# Substitutions in a minibinder against an isoleucine patch superfamily protein

The target was a carbonic anhydrase or acetyltransferase of the isoleucine patch superfamily.

Target sequence: MTPSRFTLDGISPEIHPEAWVAPGAVLIGAVTLAAHANIWFNCTLRADNNTITIGERTNIQDGTIIHVNAGAAFAARIGADVTVGHAAIIHACTLHDRAFVGMGAIVLDGAIIEPGGMLAAHSTLPPGKRIGPDELWMGSPARLVRVMDAAEQALRAATAPHYVALAARYRRGLQPS

Starting binder sequence: SDADEAKVKVVLETKKDGDKKTIIVYFLNAAGQVVLTVTINFDADGNVTITPKPNPNVPKDPAVLRRASAFLP

Folding the sequences together gives this model.
């Protein structure tokens, strides 16, 4: 297997034993993964001039890039039960617990997604913008569409535990052919 | 459109059977017909599965599809 974890300037990723990192994912420097965090194929988490923290049960789906910027405000802080869909760009921003970032979406420096907030697929959250609790934002640049109802909140909330179970299956059963 | 998506009704039903739980989400068109059903199953072992099932007896509805796509990978 190709190495997936890199020390930079004496700083190494800290990965909880219960977390899972798929083949082809690359973690560099000051990355912290909590229990049951699951990082999917070909993701790049590059913490070269600030920190990346990933909370419990969070899924970072295939091909997603997470990067940071210099300055106290520009770590990438990702909470628990967060979903980041395929091929997203997460840059120097804060995703609170249960936040949802759709596939192909872009979250830029200093942006904040509050607990349960959602950025739709293929959408861009501009620098410094804030998605409030349980709000659904769409577009490039993203705008508030609505506050999600109970059914929508249930759909959003199902993905993280689904991916925890899926990662456990991969951990046990994935083999090179 | 946003206006068309606002007319989509989303209805939730929860069923419990011991340690198992099922959440069924129905997406209805403006006429009140079920276009798409999304089933979220929580099994006794803690596994969660999400199964979308289009209704073959109802025409596809672009507003339903746009609204549902926000939540389906």
């Amino acid at each position: 297997m190709t190495p997936s974890r890199f020390t930079l300037d004496g700083i190494s990723p800290e990965i909880h034993p219960e977390a899972w990192v798929a083949p082809g994912a690359v973690l560099i420097g000051a990355v912290t993964l909590a229990a049951h965090a699951n990082i999917w194929f070909n993701c790049t988490l590059r913490a070269d001039n600030n920190t990346i923290t990933i909370g419990e049960r969070t899924n970072i789906q295939d091909g997603t890039i997470i990067h940071v910027n210099a300055g106290a405000a520009f770590a990438a802080r990702i909470g628990a039960d967060v979903t980041v869909g395929h091929a997203a760009i997460i840059h120097a921003c804060t995703l609170h617990d249960r936040a949802f970032v759709g596939m192909g979406a872009i979250v830029l420096d200093g942006a904040i997604i509050e607990p349960g907030g959602m950025l739709a697929a293929h959408s861009t959250l501009p620098p410094g913008k804030r998605i409030g609790p349980d709000e659904l934002w769409m577009g490039s640049p993203a705008r508030l569409v609505r506050v999600m109802d109970a059914a929508e909140q249930a759909l959003r909330a199902a993905t993280a535990p689904h991916y925890v179970a899926l990662a456990a299956r991969y951990r046990r059963g994935l083999q090179p052919s | 459109s946003d206006a068309d998506e606002a007319k989509v009704k989303v209805v939730l039903e929860t069923k419990k059977d011991g340690d198992k739980k099922t959440i069924i989400v129905y997406f209805l068109n403006a006429a009140g017909q079920v276009v798409l059903t999304v089933t979220i199953n929580f099994d006794a072992d803690g596994n969660v599965t999400i199964t979308p099932k289009p209704n073959p007896n109802v025409p596809k509805d672009p507003a339903v599809l746009r609204r549902a796509s926000a939540f389906l990978p």

All structures and outcomes here were computed, and none was confirmed by experiment.

## The binder's sheet, second helix and a loop

On this prediction, V25->M + R67->I would make binding far weaker. In the parent, the best design so far, V25 on strand 2 lay against target A151 and L155. Binder R67, on helix 2, formed salt bridges with target D149 and E152, despite resting against the target's like-charged R146. The variant could not be placed reliably, so crowding at 25 and lost charge pairing at 67 both remained possible causes.

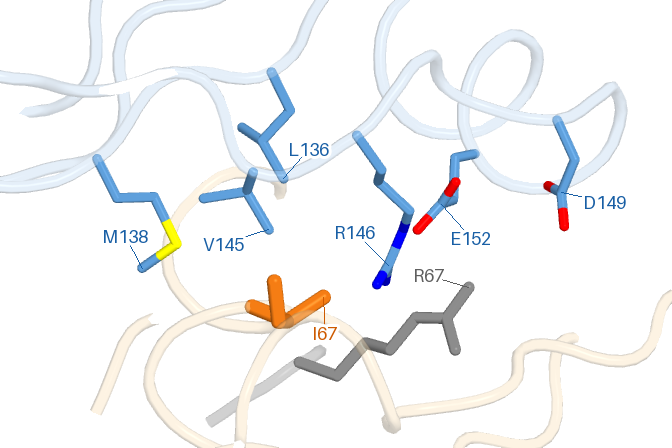
R67->I, with the old side chain in gray, the new one in orange, and target residues including R146, D149 and E152 in blue. These views use one predicted model apiece and draw its polar contacts as dashes; the text follows the consensus of the predictions, so the two can differ.

Modelling K60->L suggested essentially unchanged binding to the target. Neither side chain made a lasting contact from this loop position, and the parent was kept.

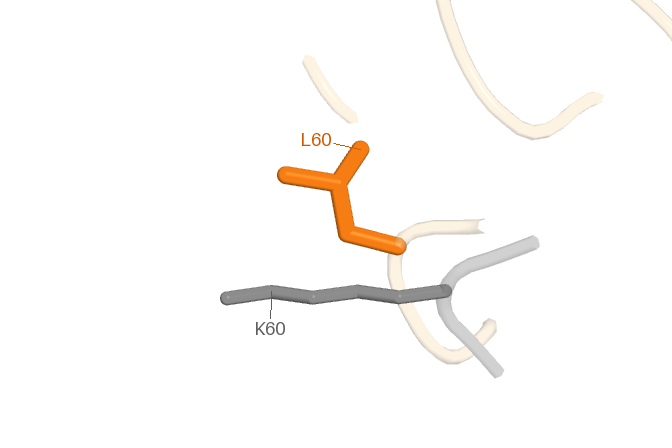
K60->L, with no target residue near enough to draw.

In the presence of L12->W + R67->W, predicted binding appeared diminished. Binder L12, on strand 1, had touched target A151, and tryptophan at 67 could not supply arginine's salt bridges. No dependable arrangement of the complex emerged, and the two effects could not be separated.

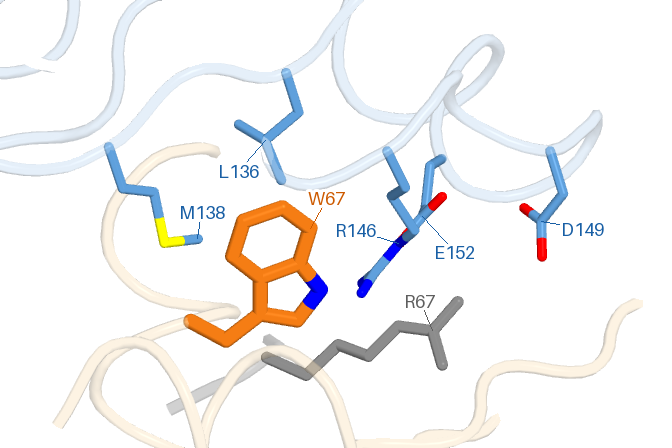
R67->W beside target L136, M138, R146, D149 and E152.

Against the target, V25->W made for a far worse predicted binder. Valine had fitted against target A151 and L155, whereas the variant had no well-defined placement. The space between the binder's sheet and this target helix was probably too shallow for an indole ring.

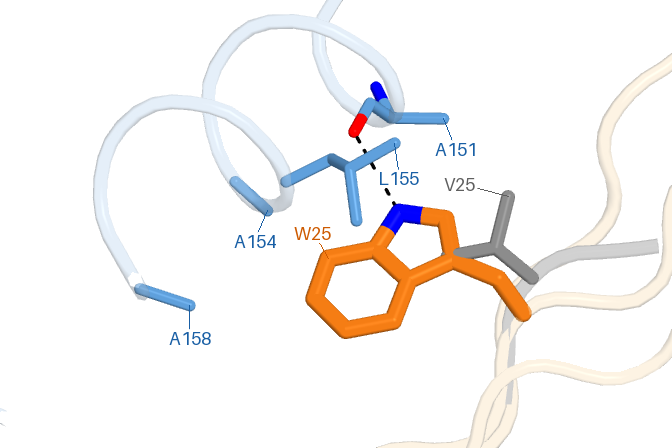
V25->W facing target A151, A154, L155 and A158.

## The C-terminus and the strands

On this prediction, P73->V would make binding stronger. The binder's terminal proline had no consistent partner, but valine settled against target Q61, F100 and M103 and made a backbone hydrogen bond to target Y163. Removing proline's ring frees the backbone and restores its amide hydrogen, which may have helped the terminus fit. Although binder E5 lost its salt bridge to target R146, this variant became the parent.

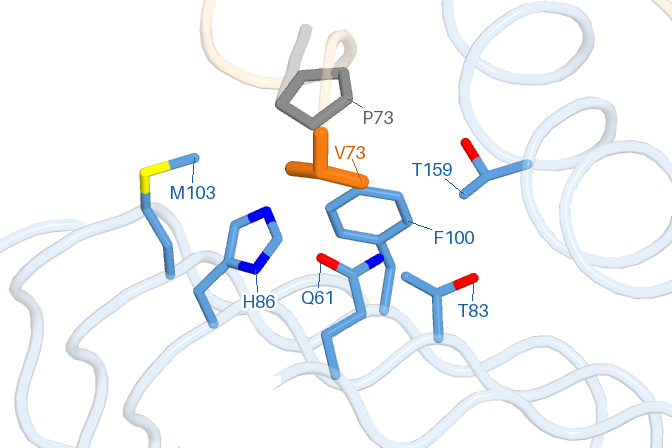
P73->V among target Q61, T83, H86, F100, M103 and T159.

Modelling V10->P + V73->P suggested binding about equal to the parent's. Proline at 73 gave up valine's contacts and lay against target H162 and Y163, while position 10, on strand 1, reached target E152 as well as A151. Binder E5 now touched target M138, and binder A6 met target V145 and made a backbone hydrogen bond to R146. Binder N47 lost target A165, and binder F71 lost target M148 and E152. The gains of this shifted arrangement may have offset its losses. The parent kept both valines.

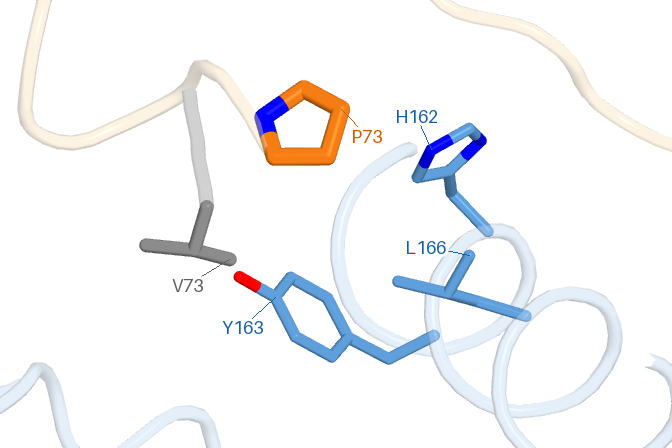
V73->P near target H162, Y163 and L166, with the old binder superimposed on the new pose.

In the presence of I40->Y, predicted binding appeared greatly diminished. Isoleucine on strand 3 had nestled against target L155 and A158, and the variant could not be positioned with confidence. A long, rigid ring with a polar tip probably fitted this close, nonpolar contact poorly.

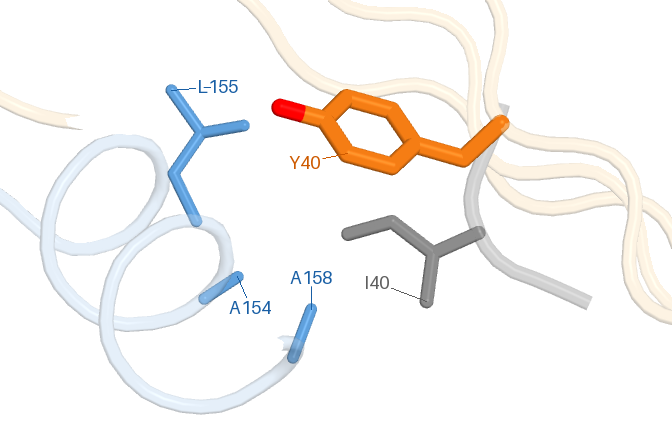
I40->Y opposite target A154, L155 and A158.

Against the target, T49->D + P56->D made for a binder predicted to be much the same. Position 49, on strand 4, only grazed target H162 with either side chain, and loop position 56 had no regular contact before or after. The added charges seemed tolerable outside the main interface, but neither was carried forward.

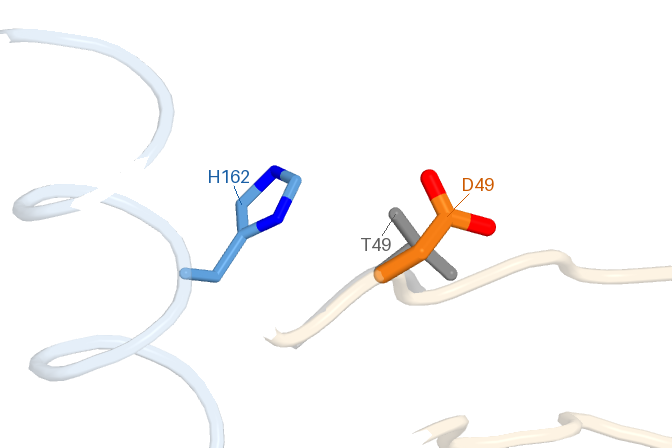
T49->D next to target H162.

On this prediction, V73->D would make binding much weaker. The parent's valine had engaged target Q61, F100 and M103, but the variant yielded no trustworthy complex. Aspartate would add a second negative charge at the chain's end, and stripping water from it beside phenylalanine and methionine was probably costly.

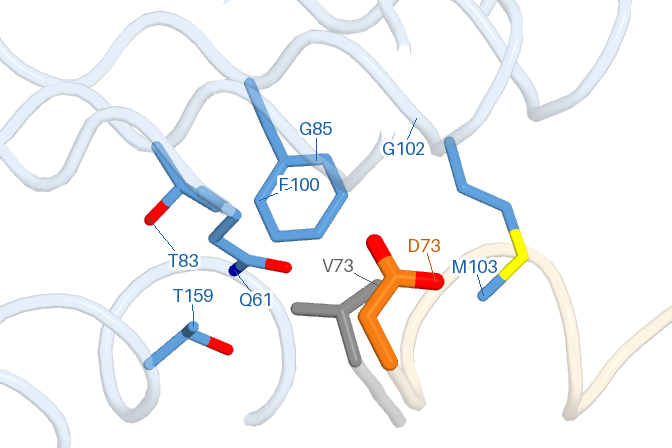
V73->D with target residues including Q61, F100 and M103.

Modelling V73->M suggested little change in binding. Methionine retained the contacts with target F100 and M103 and the backbone hydrogen bond to Y163, while exchanging target Q61 for G85 and G102. The site apparently accepted a longer nonpolar side chain without rewarding it, so valine stayed.

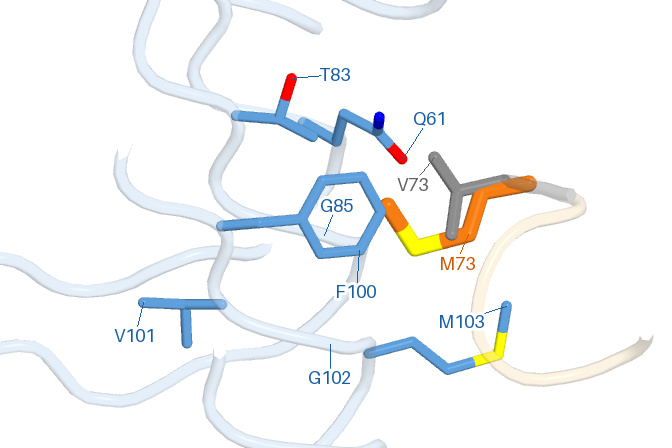
V73->M with target residues including G85, F100, G102 and M103.

## The second helix and the fourth strand

In the presence of A70->I, predicted binding appeared enhanced. Alanine on helix 2 had scarcely reached target F100 and M118. Isoleucine pressed against target M118, L136 and M138, and binder V73 gained a contact with target T159. The larger side chain probably covered a hydrophobic patch that a methyl group had left open. This variant became the parent.

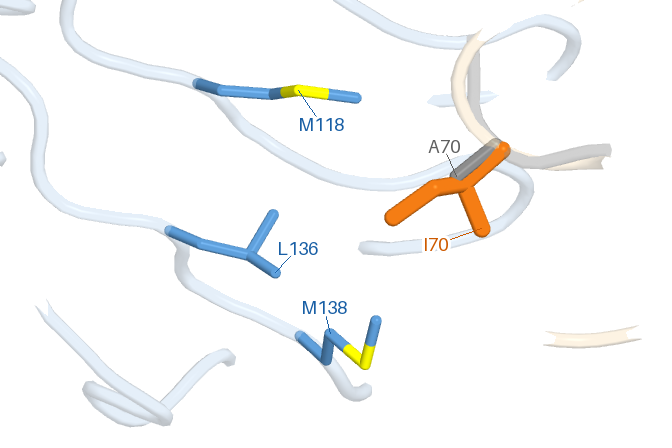
A70->I beside target M118, L136 and M138.

Against the target, I50->Y made for a much worse predicted binder. Isoleucine on strand 4 had spanned target A158 and H162, whereas tyrosine kept only A158. As at position 40, an aromatic ring seemed ill suited to lying against the target helix, although the lost contact alone may not explain so large a drop.

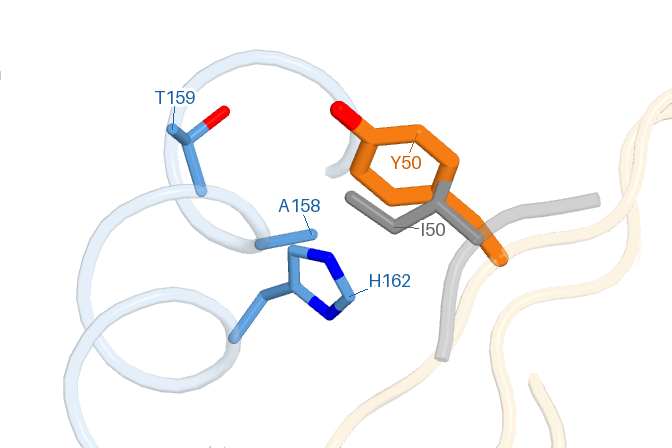
I50->Y near target A158, T159 and H162.

## The sheet and the terminal loop

On this prediction, V10->L would make binding stronger. Leucine preserved valine's contact with target A151 and extended to E152, while binder V73 lost its contact with target T159. The extra reach plausibly let strand 1 cover more of the helix, since even a glutamate offers nonpolar carbons for packing. L10 was carried forward.

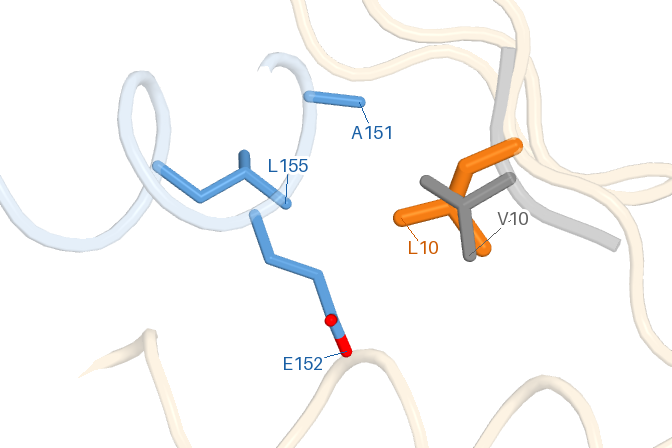
V10->L facing target A151, E152 and L155.

Modelling F42->T + L72->F suggested better binding to the target. Position 42, on strand 3, had no persistent contact in either form, and loop position 72 merely brushed target M103 before and after. Elsewhere, binder I23 lost target A154, and binder V73 lost target M103. These contacts did not explain the gain, and neither substitution could be credited alone. Both entered the parent.

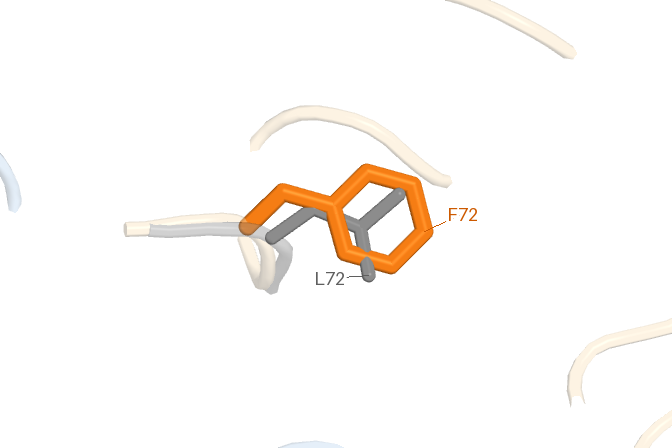
L72->F, with no target residue close enough to show.

In the presence of L12->M, predicted binding appeared largely unaffected. Both side chains lay against target A150 and A151, and binder I23 regained its contact with target A154. Methionine, similar in size and also nonpolar, seemed to do the same job, and leucine was retained.

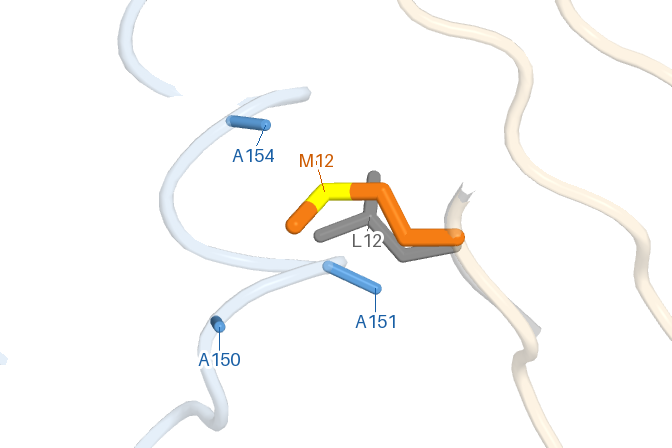
L12->M alongside target A150, A151 and A154.

Against the target, I40->M made for a roughly unchanged binder in the prediction. Methionine kept isoleucine's contacts with target L155 and A158. Its flexible chain could presumably adapt to a space that tyrosine's ring could not, but the parent remained as it was.

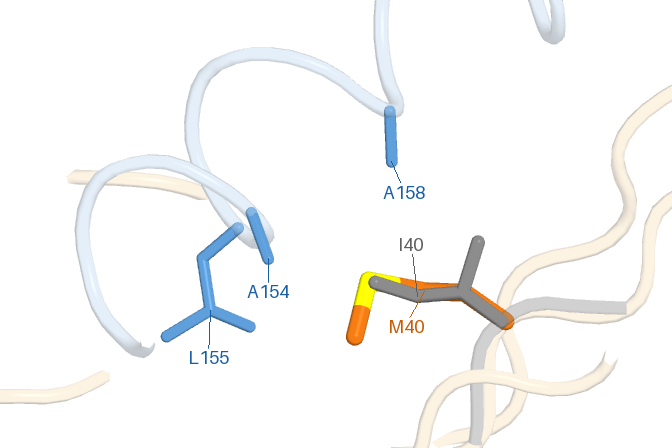
I40->M opposite target A154, L155 and A158.

## The whole interface

The best design overall carried V10->L + F42->T + A70->I + L72->F + P73->V. It was predicted to bind far better than the starting design, and its interface was modelled with confidence.

Final binder sequence: SDADEAKVKLVLETKKDGDKKTIIVYFLNAAGQVVLTVTINTDADGNVTITPKPNPNVPKDPAVLRRASIFFV

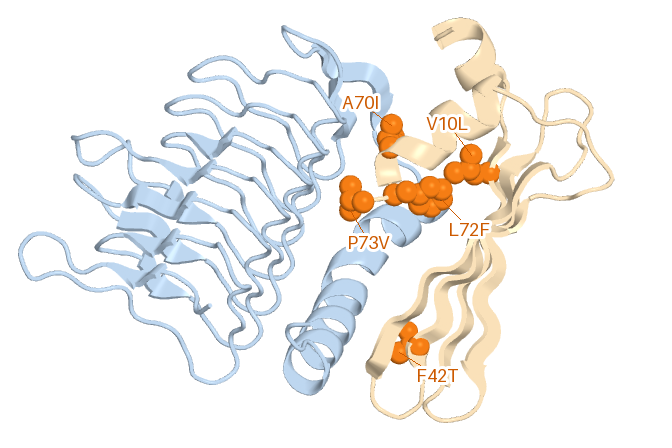
The final complex, with the target in pale blue, the binder in pale orange and the side chains that differ from the start as orange spheres.

The predictions favored a nonpolar sheet laid along the target's helical stretch from A150 to A165. Binder L10, L12, V25, F27, V38, I40 and I50 formed that face. At its edge, binder N47 touched target A165, and binder V48 lay against target P161 and H162, with a backbone hydrogen bond to the latter. Medium-sized side chains suited the positions tested: leucine was preferred to valine at 10, and methionine was tolerated at 12 and 40. Tryptophan at 25 and tyrosine at 40 or 50 were strongly disfavored.

On the binder's second helix, the predictions favored isoleucine over alanine at 70, facing target M118, L136 and M138. Binder F71, never varied, contacted target M118, M148, E152, L155 and R156. Binder R67 paired with target E152 and seemed worth keeping, although it was only ever replaced alongside another substitution.

At the C-terminus, the predictions favored valine or methionine at 73, resting against target F100 with a backbone hydrogen bond to target Y163. Aspartate was a residue to avoid there, although it was tolerated at the peripheral binder positions 49 and 56.